Mutating a helical minibinder against a tick cullin domain

The starting design was a 74-residue helical minibinder, modelled with its first two helices lying against the cullin N-terminal domain-containing protein of Rhipicephalus microplus. All structures and effects described here come from computation, not measurement.

Target sequence: MAPLSAKKNAKVERIKMSSHQTDNRSTEDLWLALEKAFHEIQETRSFSQGFNELYRCAYTMVRRNTGERLYNGLRDAIAKFLAKNVRPVVLAKTGEDFLQELNQAWKDHQQSMAMICDIVMYLDIAYASLNNVDSVDKMGVVRVYGRGGVLRRRT

Starting binder: MEEIDFSLLDSRGRRAYKALYSLYKDLVEEAGPEESDEIFDEFLEIAKEYSRQKGDPDFYRIVKRLIEEYRDEQ

Predicted starting complex, target first:
């Protein structure tokens, strides 16, 4: 049995297979914990739950073959927050106040995405690259510039 | 020697290694002996990929040493 040195599909096979699982929470409960954290991070750049616990939630969802649910749920949570909580505040400003508010929203978003990326590091490593989808970092950039993003303000 | 210099990691790296090492230990203690080698290999790859993505080779070296030492104590 070959160790880690072989450039083969062993890691891919391990990721695709059902993982051993010791967390007794449902996948829905794992997602709800993460969703709460993502919202808190986007509002305040902080979260009330432990980092290690959130990290385990994301890891567990991916090992249960529910990485797609986590990825899509995160994408939708980011888009929803930007559309509901960020865009209206920015667009209510005019002139130099608009530019100042947009810049602050961008800085806040960058901080939020850094924290979220740390929590879901395993999703990027084990899900996003294997499924040829954007990494979580890139997901955040697309949401700022994309259809539901802050910078698309053409009423 | 055996002294690990965690100050080589920035604050995000220190948070990440603690989470990764804590999870590794939990999974190894919960898994049977046959799965422990697979978990070890998986966590080496997680640490290696993190180091590659962040451009921080110290992260992989530190995590590898932590989980090697834990495994050897078992």
């Amino acid at each position: 049995m070959a160790p880690l040195s072989a450039k083969k599909n062993a890691k891919v096979e391990r990721i695709k297979m059902s993982s051993h699982q010791t967390d007794n929470r449902s996948t829905e409960d794992l997602w709800l914990a993460l969703e709460k954290a993502f919202h808190e991070i986007q509002e305040t750049r902080s979260f009330s739950q432990g980092f290690n616990e959130l990290y385990r939630c994301a890891y567990t969802m991916v090992r249960r073959n529910t990485g797609e649910r986590l990825y899509n749920g995160l994408r939708d949570a980011i888009a929803k927050f930007l559309a509901k909580n960020v865009r209206p505040v920015v667009l209510a400003k005019t002139g130099e106040d608009f530019l100042q508010e947009l810049n602050q929203a961008w800085k806040d978003h960058q901080q939020s995405m850094a924290m979220i990326c740390d929590i879901v590091m395993y999703l990027d490593i084990a899900y996003a690259s294997l499924n040829n989808v954007d990494s979580v970092d890139k997901m955040g950039v697309v949401r700022v510039y994309g259809r539901g993003g802050v910078l698309r303000r053409r009423t | 020697m055996e002294e690990i210099d965690f100050s080589l990691l920035d604050s995000r790296g220190r948070r990440a290694y603690k989470a990764l090492y804590s999870l590794y230990k939990d999974l190894v203690e919960e898994a049977g002996p046959e799965e422990s080698d697979e978990i070890f290999d998986e966590f080496l790859e997680i640490a290696k990929e993190y180091s590659r993505q962040k451009g921080d080779p110290d992260f992989y070296r530190i995590v590898k040493r932590l989980i090697e030492e834990y495994r050897d104590e078992q």

Binder helix 1 ran along the target's Phe51, Asn52, Tyr55, Arg56 and Tyr59, with salt bridges to Arg56 and Asp118. Helix 2 reached the target's His20, Tyr59, Arg63, Met121, Tyr122 and Ile125. Below, mutated residues belong to the binder, their contact partners belong to the target, and the parent is the best design at that point.

1. The first variant combined R15M and E35D. Arg15 had rested against the target's Phe51, and Glu35 against His20. The binder was predicted to grip more loosely than the parent, which was kept. No reliable pose emerged, so the contacts could not show which mutation was responsible.

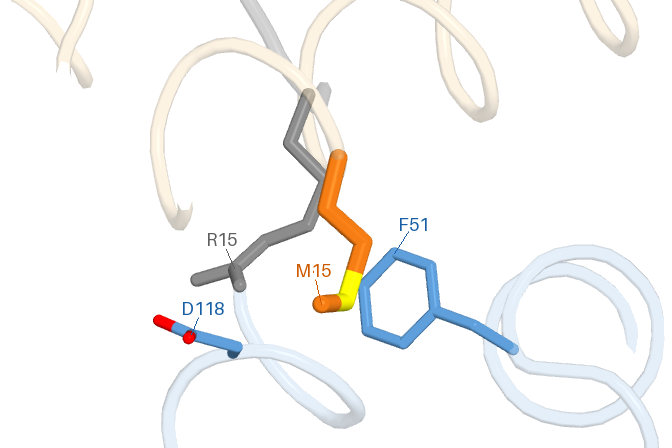
R15M near Phe51 and Asp118, with the old side chain gray, the new one orange and target residues blue. Here and below, any dashes link polar atoms that lie close in one sampled model; the text follows the consensus of the predictions, so the two can differ.

2. Next came A16H, L23I and L27G. Ala16 had only grazed the target's Phe51, Leu23 lay across Tyr55, Arg56 and Tyr59, and Leu27 touched Tyr59. The predicted affinity exceeded the parent's, and all three were carried forward. His16 now met Tyr55 and Met121 and hydrogen-bonded to Asp118, Ile23 kept leucine's partners, and the Gly27 backbone bonded to His20. The pose shifted, bringing binder Glu42 to the target's Met17 and Ser18. Histidine plausibly filled space that alanine had left empty, though its contribution was not isolated.

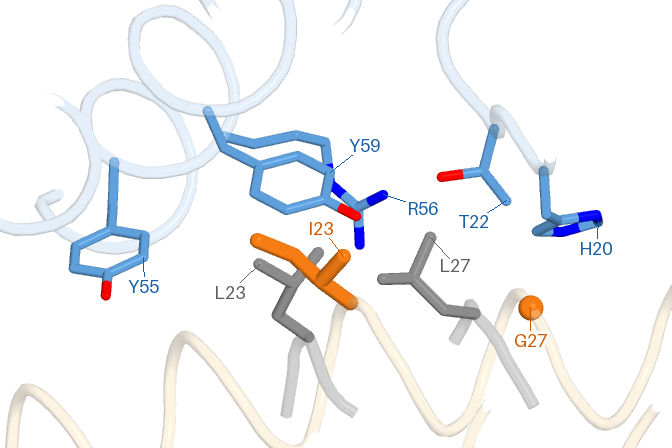
L23I and L27G beside target His20, Tyr55, Arg56 and Tyr59.

3. D26E, E42L and E49P were made together. Asp26 had formed a salt bridge with the target's Arg56, Glu42 bonded to Ser18 and paired with Arg63, and Glu49 touched Ile15 and Ile125. The computed verdict was a large loss, and the parent stayed. The complex could not be placed with confidence. Leucine cannot make glutamate's hydrogen bonds and proline tends to break helices, so either could have done the damage.

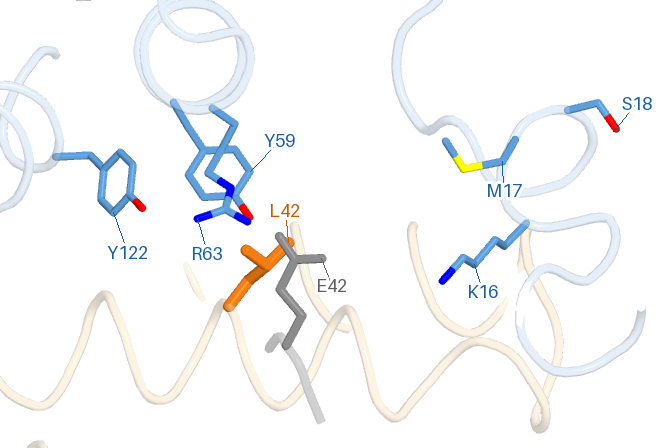
E42L among target Met17, Ser18, Tyr59 and Arg63.

4. H16F was paired with I39T. His16 had sat among the target's Tyr55, Asp118 and Met121, and Ile39 against His20. Predicted affinity was severely compromised, with no dependable pose, and both were dropped. Phenylalanine offers a ring but no hydrogen bond to Asp118, a likely cost, although the smaller threonine may also have mattered.

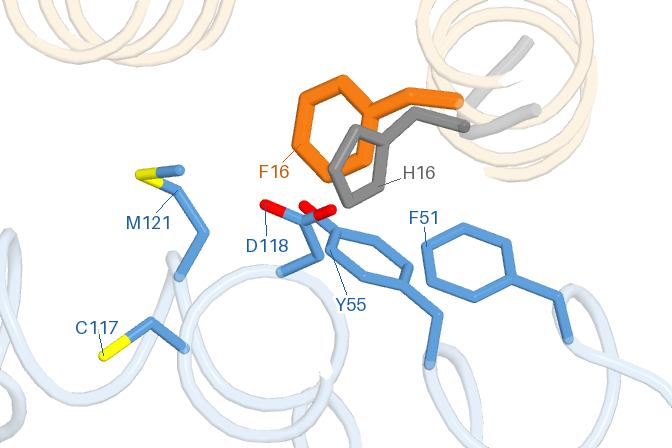
H16F near target Tyr55, Asp118 and Met121.

5. This variant carried A31Q, I46K and E49K. Ala31 had brushed the target's His20, Ile46 contacted Ile15 and Tyr122, and Glu49 contacted Ile15 and Ile125. It showed a large loss in predicted affinity and was discarded. Its pose was uncertain, but two lysines probably suited this hydrophobic patch poorly, especially with the target's Arg14 and Lys16 nearby.

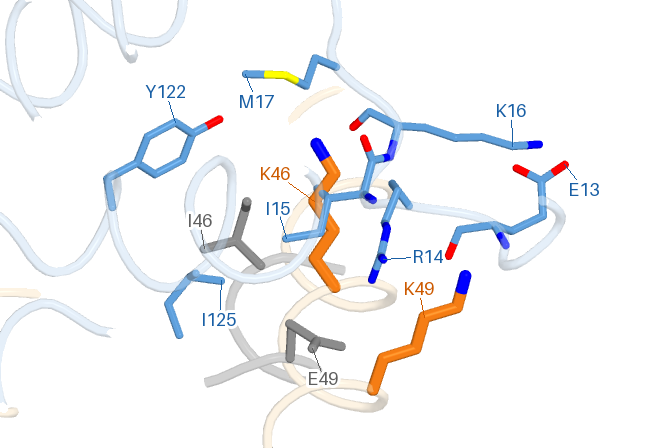
I46K and E49K laid onto the parent's pose, near target Ile15, Tyr122 and Ile125.

6. L20N, D26N and E42A followed. Leu20 had leaned on the target's Tyr55 and Met121, Asp26 paired with Arg56, and Glu42 engaged Met17, Ser18 and Arg63. The modelled grip was far looser, so the parent was retained. No convincing pose was found. A hydrophobic side chain and two charges had gone at once, leaving the cause open.

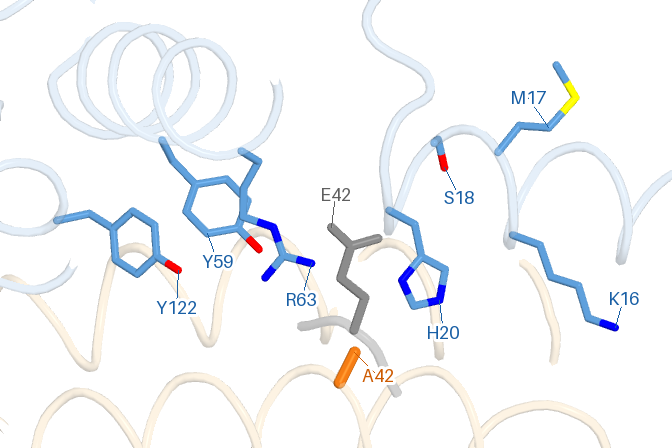
E42A beside target Met17, Ser18 and Arg63.

7. R15M was tried with G27A and Y50I. Arg15 had touched the target's Phe51, the Gly27 backbone bonded to His20, and Tyr50 covered Met121 and Ile125. Predicted affinity surpassed the parent's, and this became the new parent. Met15 and Ile50 kept their predecessors' partners, Ala27 nestled against His20, and binder His16 gained a hydrogen bond to the target's Tyr55. Nonpolar side chains plausibly suited these surfaces, and alanine favors a helix more than glycine does. R15M was evidently acceptable here, so the first variant's loss may have reflected E35D or the different background.

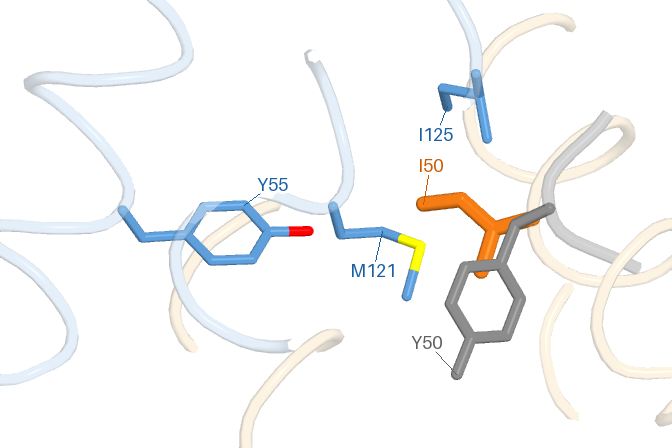
Y50I with target Tyr55, Met121 and Ile125.

8. The next pair was E2S and S22E. Glu2, in a loop, had no lasting target contact, while Ser22 hydrogen-bonded to Arg56. The prediction was a gain, and both were kept. Ser2 remained clear of the target, whereas Glu22 lay against Asn52 and hydrogen-bonded to it. Glutamate's longer reach was the more obvious explanation, though it was not tested alone.

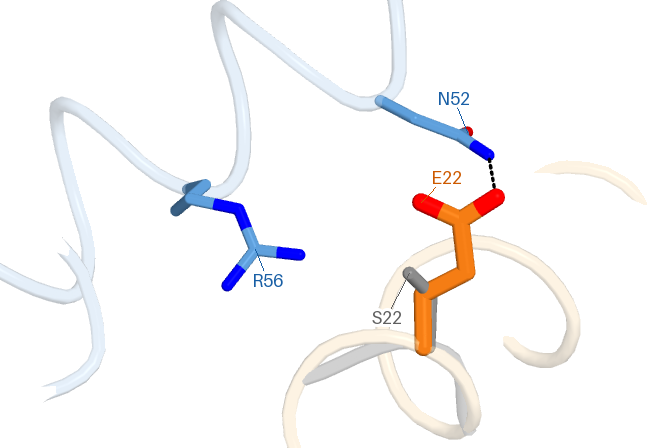
S22E near target Asn52 and Arg56.

9. A31S, G55D and E73S were combined. Only Ala31 had reached the target, lightly, at His20. Predicted affinity was essentially conserved, and the parent stood. None of the new residues made a steady contact, consistent with positions outside the interface core.

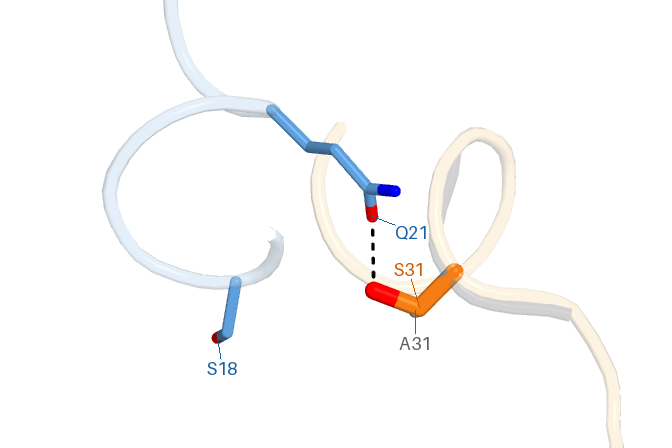
A31S near target Ser18 and Gln21, with the old binder laid onto the new pose.

10. This variant introduced R12K, A19V and E45D. Arg12 had a salt bridge to the target's Asp118, Ala19 was tucked against Phe51, Asn52 and Tyr55, and Glu45 skimmed Arg14. Computed affinity fell steeply, and the mutations were not kept. The pose moved, Lys12 and Asp45 had no stable partners, and Val19 touched only Tyr55. Binder His16 also lost its bond to that tyrosine. Branched valine may have pried helix 1 away from a snug site, with the lost salt bridge adding to the cost.

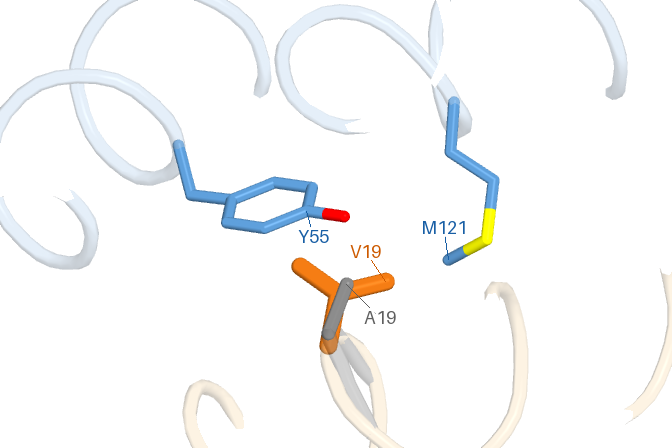
A19V near target Tyr55 and Met121, with the old binder laid onto the new pose.

11. K54L was made with G55D. Lys54 had been in marginal contact with the target's Asp118 and Met121, and Gly55 had no regular partner. The binder was expected to hold more tightly, and it replaced the parent. Leu54 only grazed Met121 and Asp55 stayed free, but binder Arg12 and Gln53 settled against the target's Asp118 and Met121, respectively. G55D had already appeared in a neutral variant, which hinted at an indirect effect of the leucine. The mutated residues' own contacts explained little.

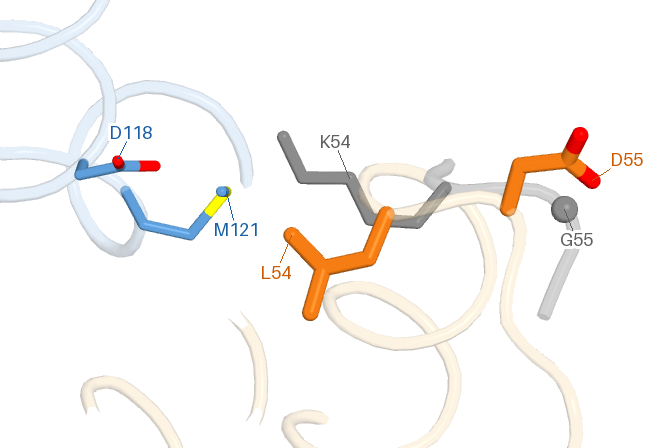
K54L and G55D near target Asp118 and Met121.

12. A19E, E42D and I50A came next. Ala19 had fitted against the target's Phe51, Asn52 and Tyr55, Glu42 held Met17 and Ser18, and Ile50 lay on Met121 and Ile125. Predicted affinity trailed far behind the parent's, without a trustworthy pose, and the variant was set aside. Each change was suspect, since Glu19 put bulk and charge in a tight spot, Asp42 had less reach, and Ala50 offered less hydrophobic surface.

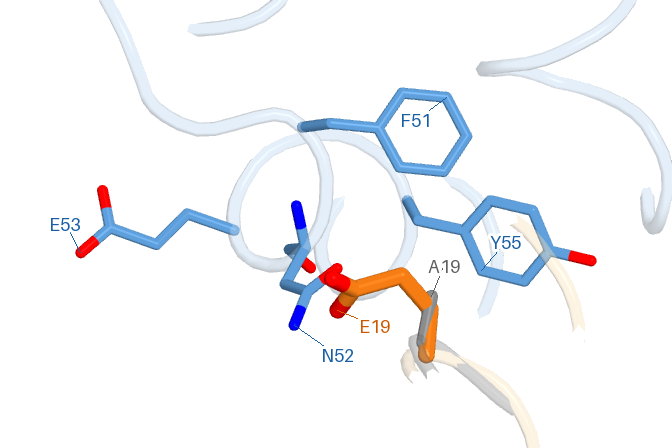
A19E laid onto the parent's pose, near target Phe51, Asn52 and Tyr55.

13. D26Y, E45I and Q53M were tested together. Asp26 had paired with the target's Arg56, Glu45 had no persistent contact, and Gln53 touched Met121. The computed result was about neutral, so the parent remained. Tyr26 turned to Gln21, Thr22 and Asp23, Met53 touched Met121 and Ile125, and Ile45 stayed unengaged. Either the salt bridge was worth little or the new packing made up for it.

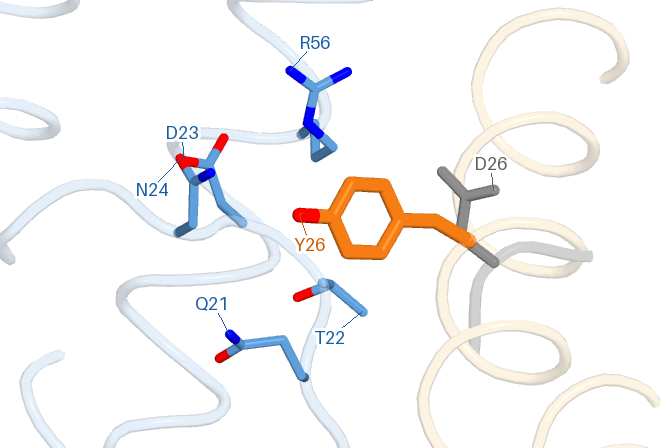
D26Y among target Gln21, Thr22, Asp23 and Arg56.

14. This variant carried A19L, E22N and F43A. Ala19 had faced the target's Phe51, Asn52 and Tyr55, Glu22 bonded to Asn52, and Phe43 rested on Tyr59. Modelled affinity was badly compromised, and nothing was carried forward. The pose was unresolved. Enlarging position 19 had again accompanied a large loss, suggesting crowding, although removing the Phe43 ring could also have weakened the interface or the fold.

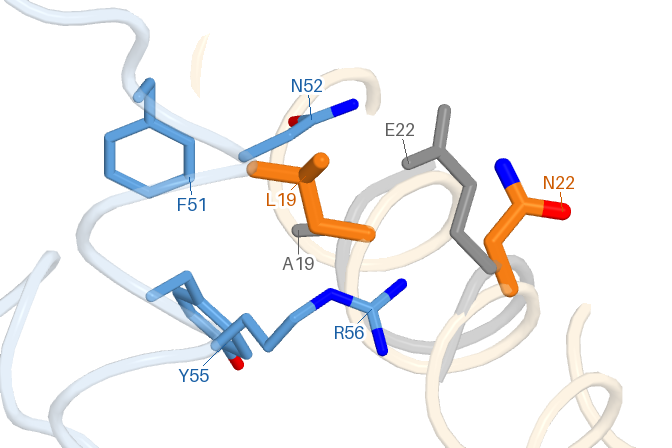
A19L and E22N laid onto the parent's pose, near target Phe51, Asn52 and Tyr55.

15. M15F was paired with E38S. Met15 had lain against the target's Phe51, and Glu38 had faint contacts with Lys16 and Ser18. Predicted affinity hardly changed, and the parent was kept. Phe15 still met Phe51, while Ser38 made no lasting contact. Position 15 apparently accepted either hydrophobic side chain.

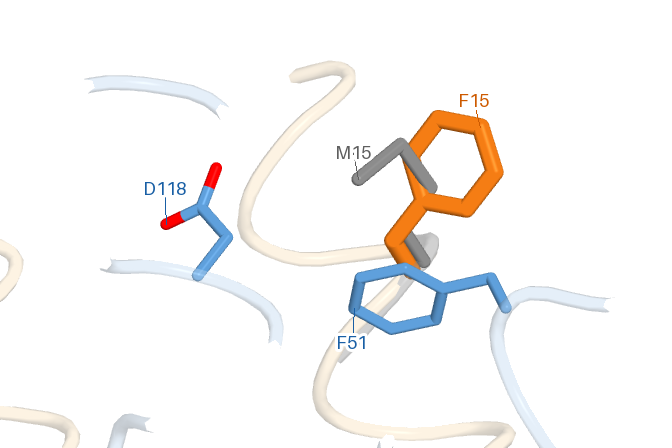
M15F near target Phe51 and Asp118.

16. E22N was combined with D26Q. Glu22 had hydrogen-bonded to the target's Asn52, and Asp26 had paired with Arg56. The predicted grip was about as tight as the parent's, and neither was adopted. Asn22 only brushed Asn52, while Gln26 bonded to the Thr22 backbone. Neither acid seemed essential, which shifted suspicion in variant 14 toward A19L and F43A.

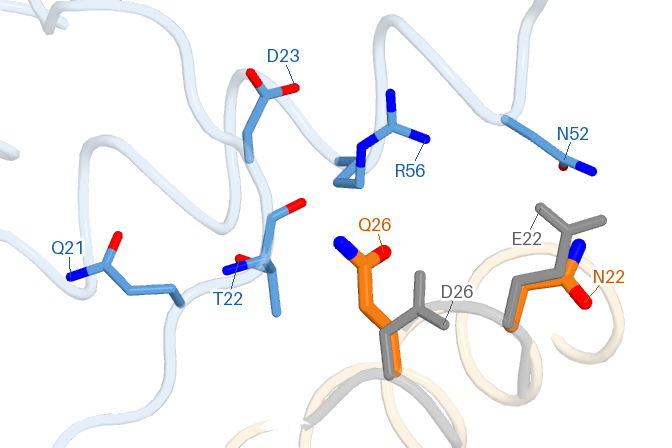
D26Q and E22N near target Thr22, Asn52 and Arg56.

17. H16K was made with I23L. His16 had bonded to the target's Tyr55 and Asp118 and touched Met121, while Ile23 spanned Tyr55, Arg56 and Tyr59. Predicted affinity was far below the parent's, with no credible pose, and the variant was rejected. Leucine had made those same contacts in the starting design, so H16K was the likelier cause. Lysine could pair with Asp118 but probably could not reproduce the ring's fit.

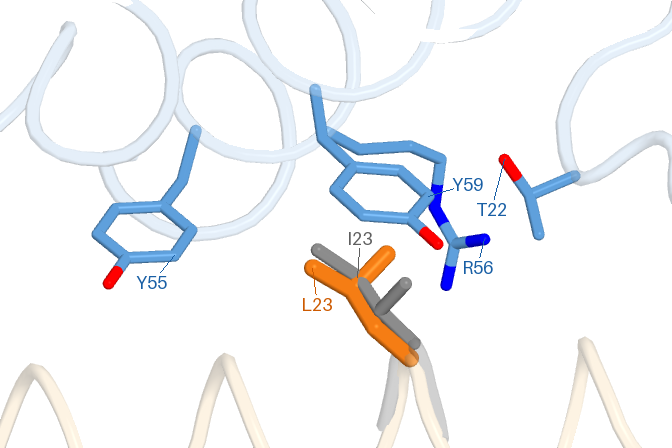
I23L laid onto the parent's pose, near target Tyr55, Arg56 and Tyr59.

The best design was variant 11, predicted to bind far better than the start, through a confidently modelled interface. It differed from the start by E2S, R15M, A16H, S22E, L23I, L27A, Y50I, K54L and G55D.

Final binder: MSEIDFSLLDSRGRMHYKALYEIYKDAVEEAGPEESDEIFDEFLEIAKEISRQLDDPDFYRIVKRLIEEYRDEQ

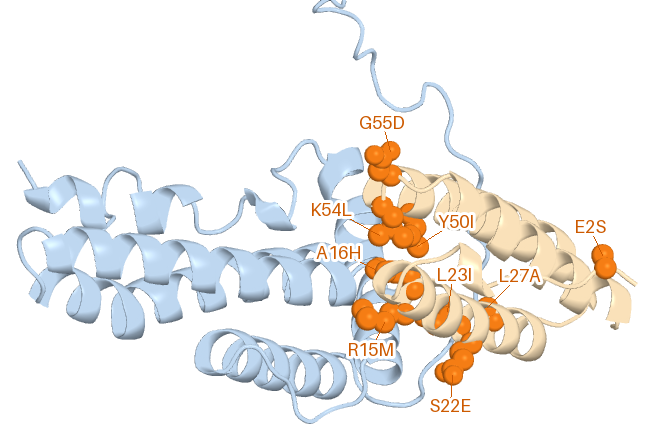
The final complex, with the target pale blue, the binder pale orange and side chains that differ from the start as orange spheres.

The predictions favor a close fit around the target's Tyr55, though mutations always came in groups, so individual preferences remain inferences. On binder helix 1, they favor histidine at 16 to bridge the target's Tyr55 and Asp118, a small alanine at 19, and an aliphatic residue at 23 over Tyr55, Arg56 and Tyr59. Arginine at 12 suits the target's Asp118, methionine or phenylalanine at 15 suits Phe51, and alanine at 27 suits His20. Binder positions 22 and 26 appear more forgiving.

On helix 2, they favor glutamate at 42 to bond with the target's Ser18, and hydrophobic residues at 43, 46 and 50 against Tyr59, Tyr122, Met121 and Ile125. They argue against replacing binder His16 or Glu42, enlarging Ala19, trimming Phe43 or Ile50 to alanine, and placing lysine at 46 and 49 or proline within the helix.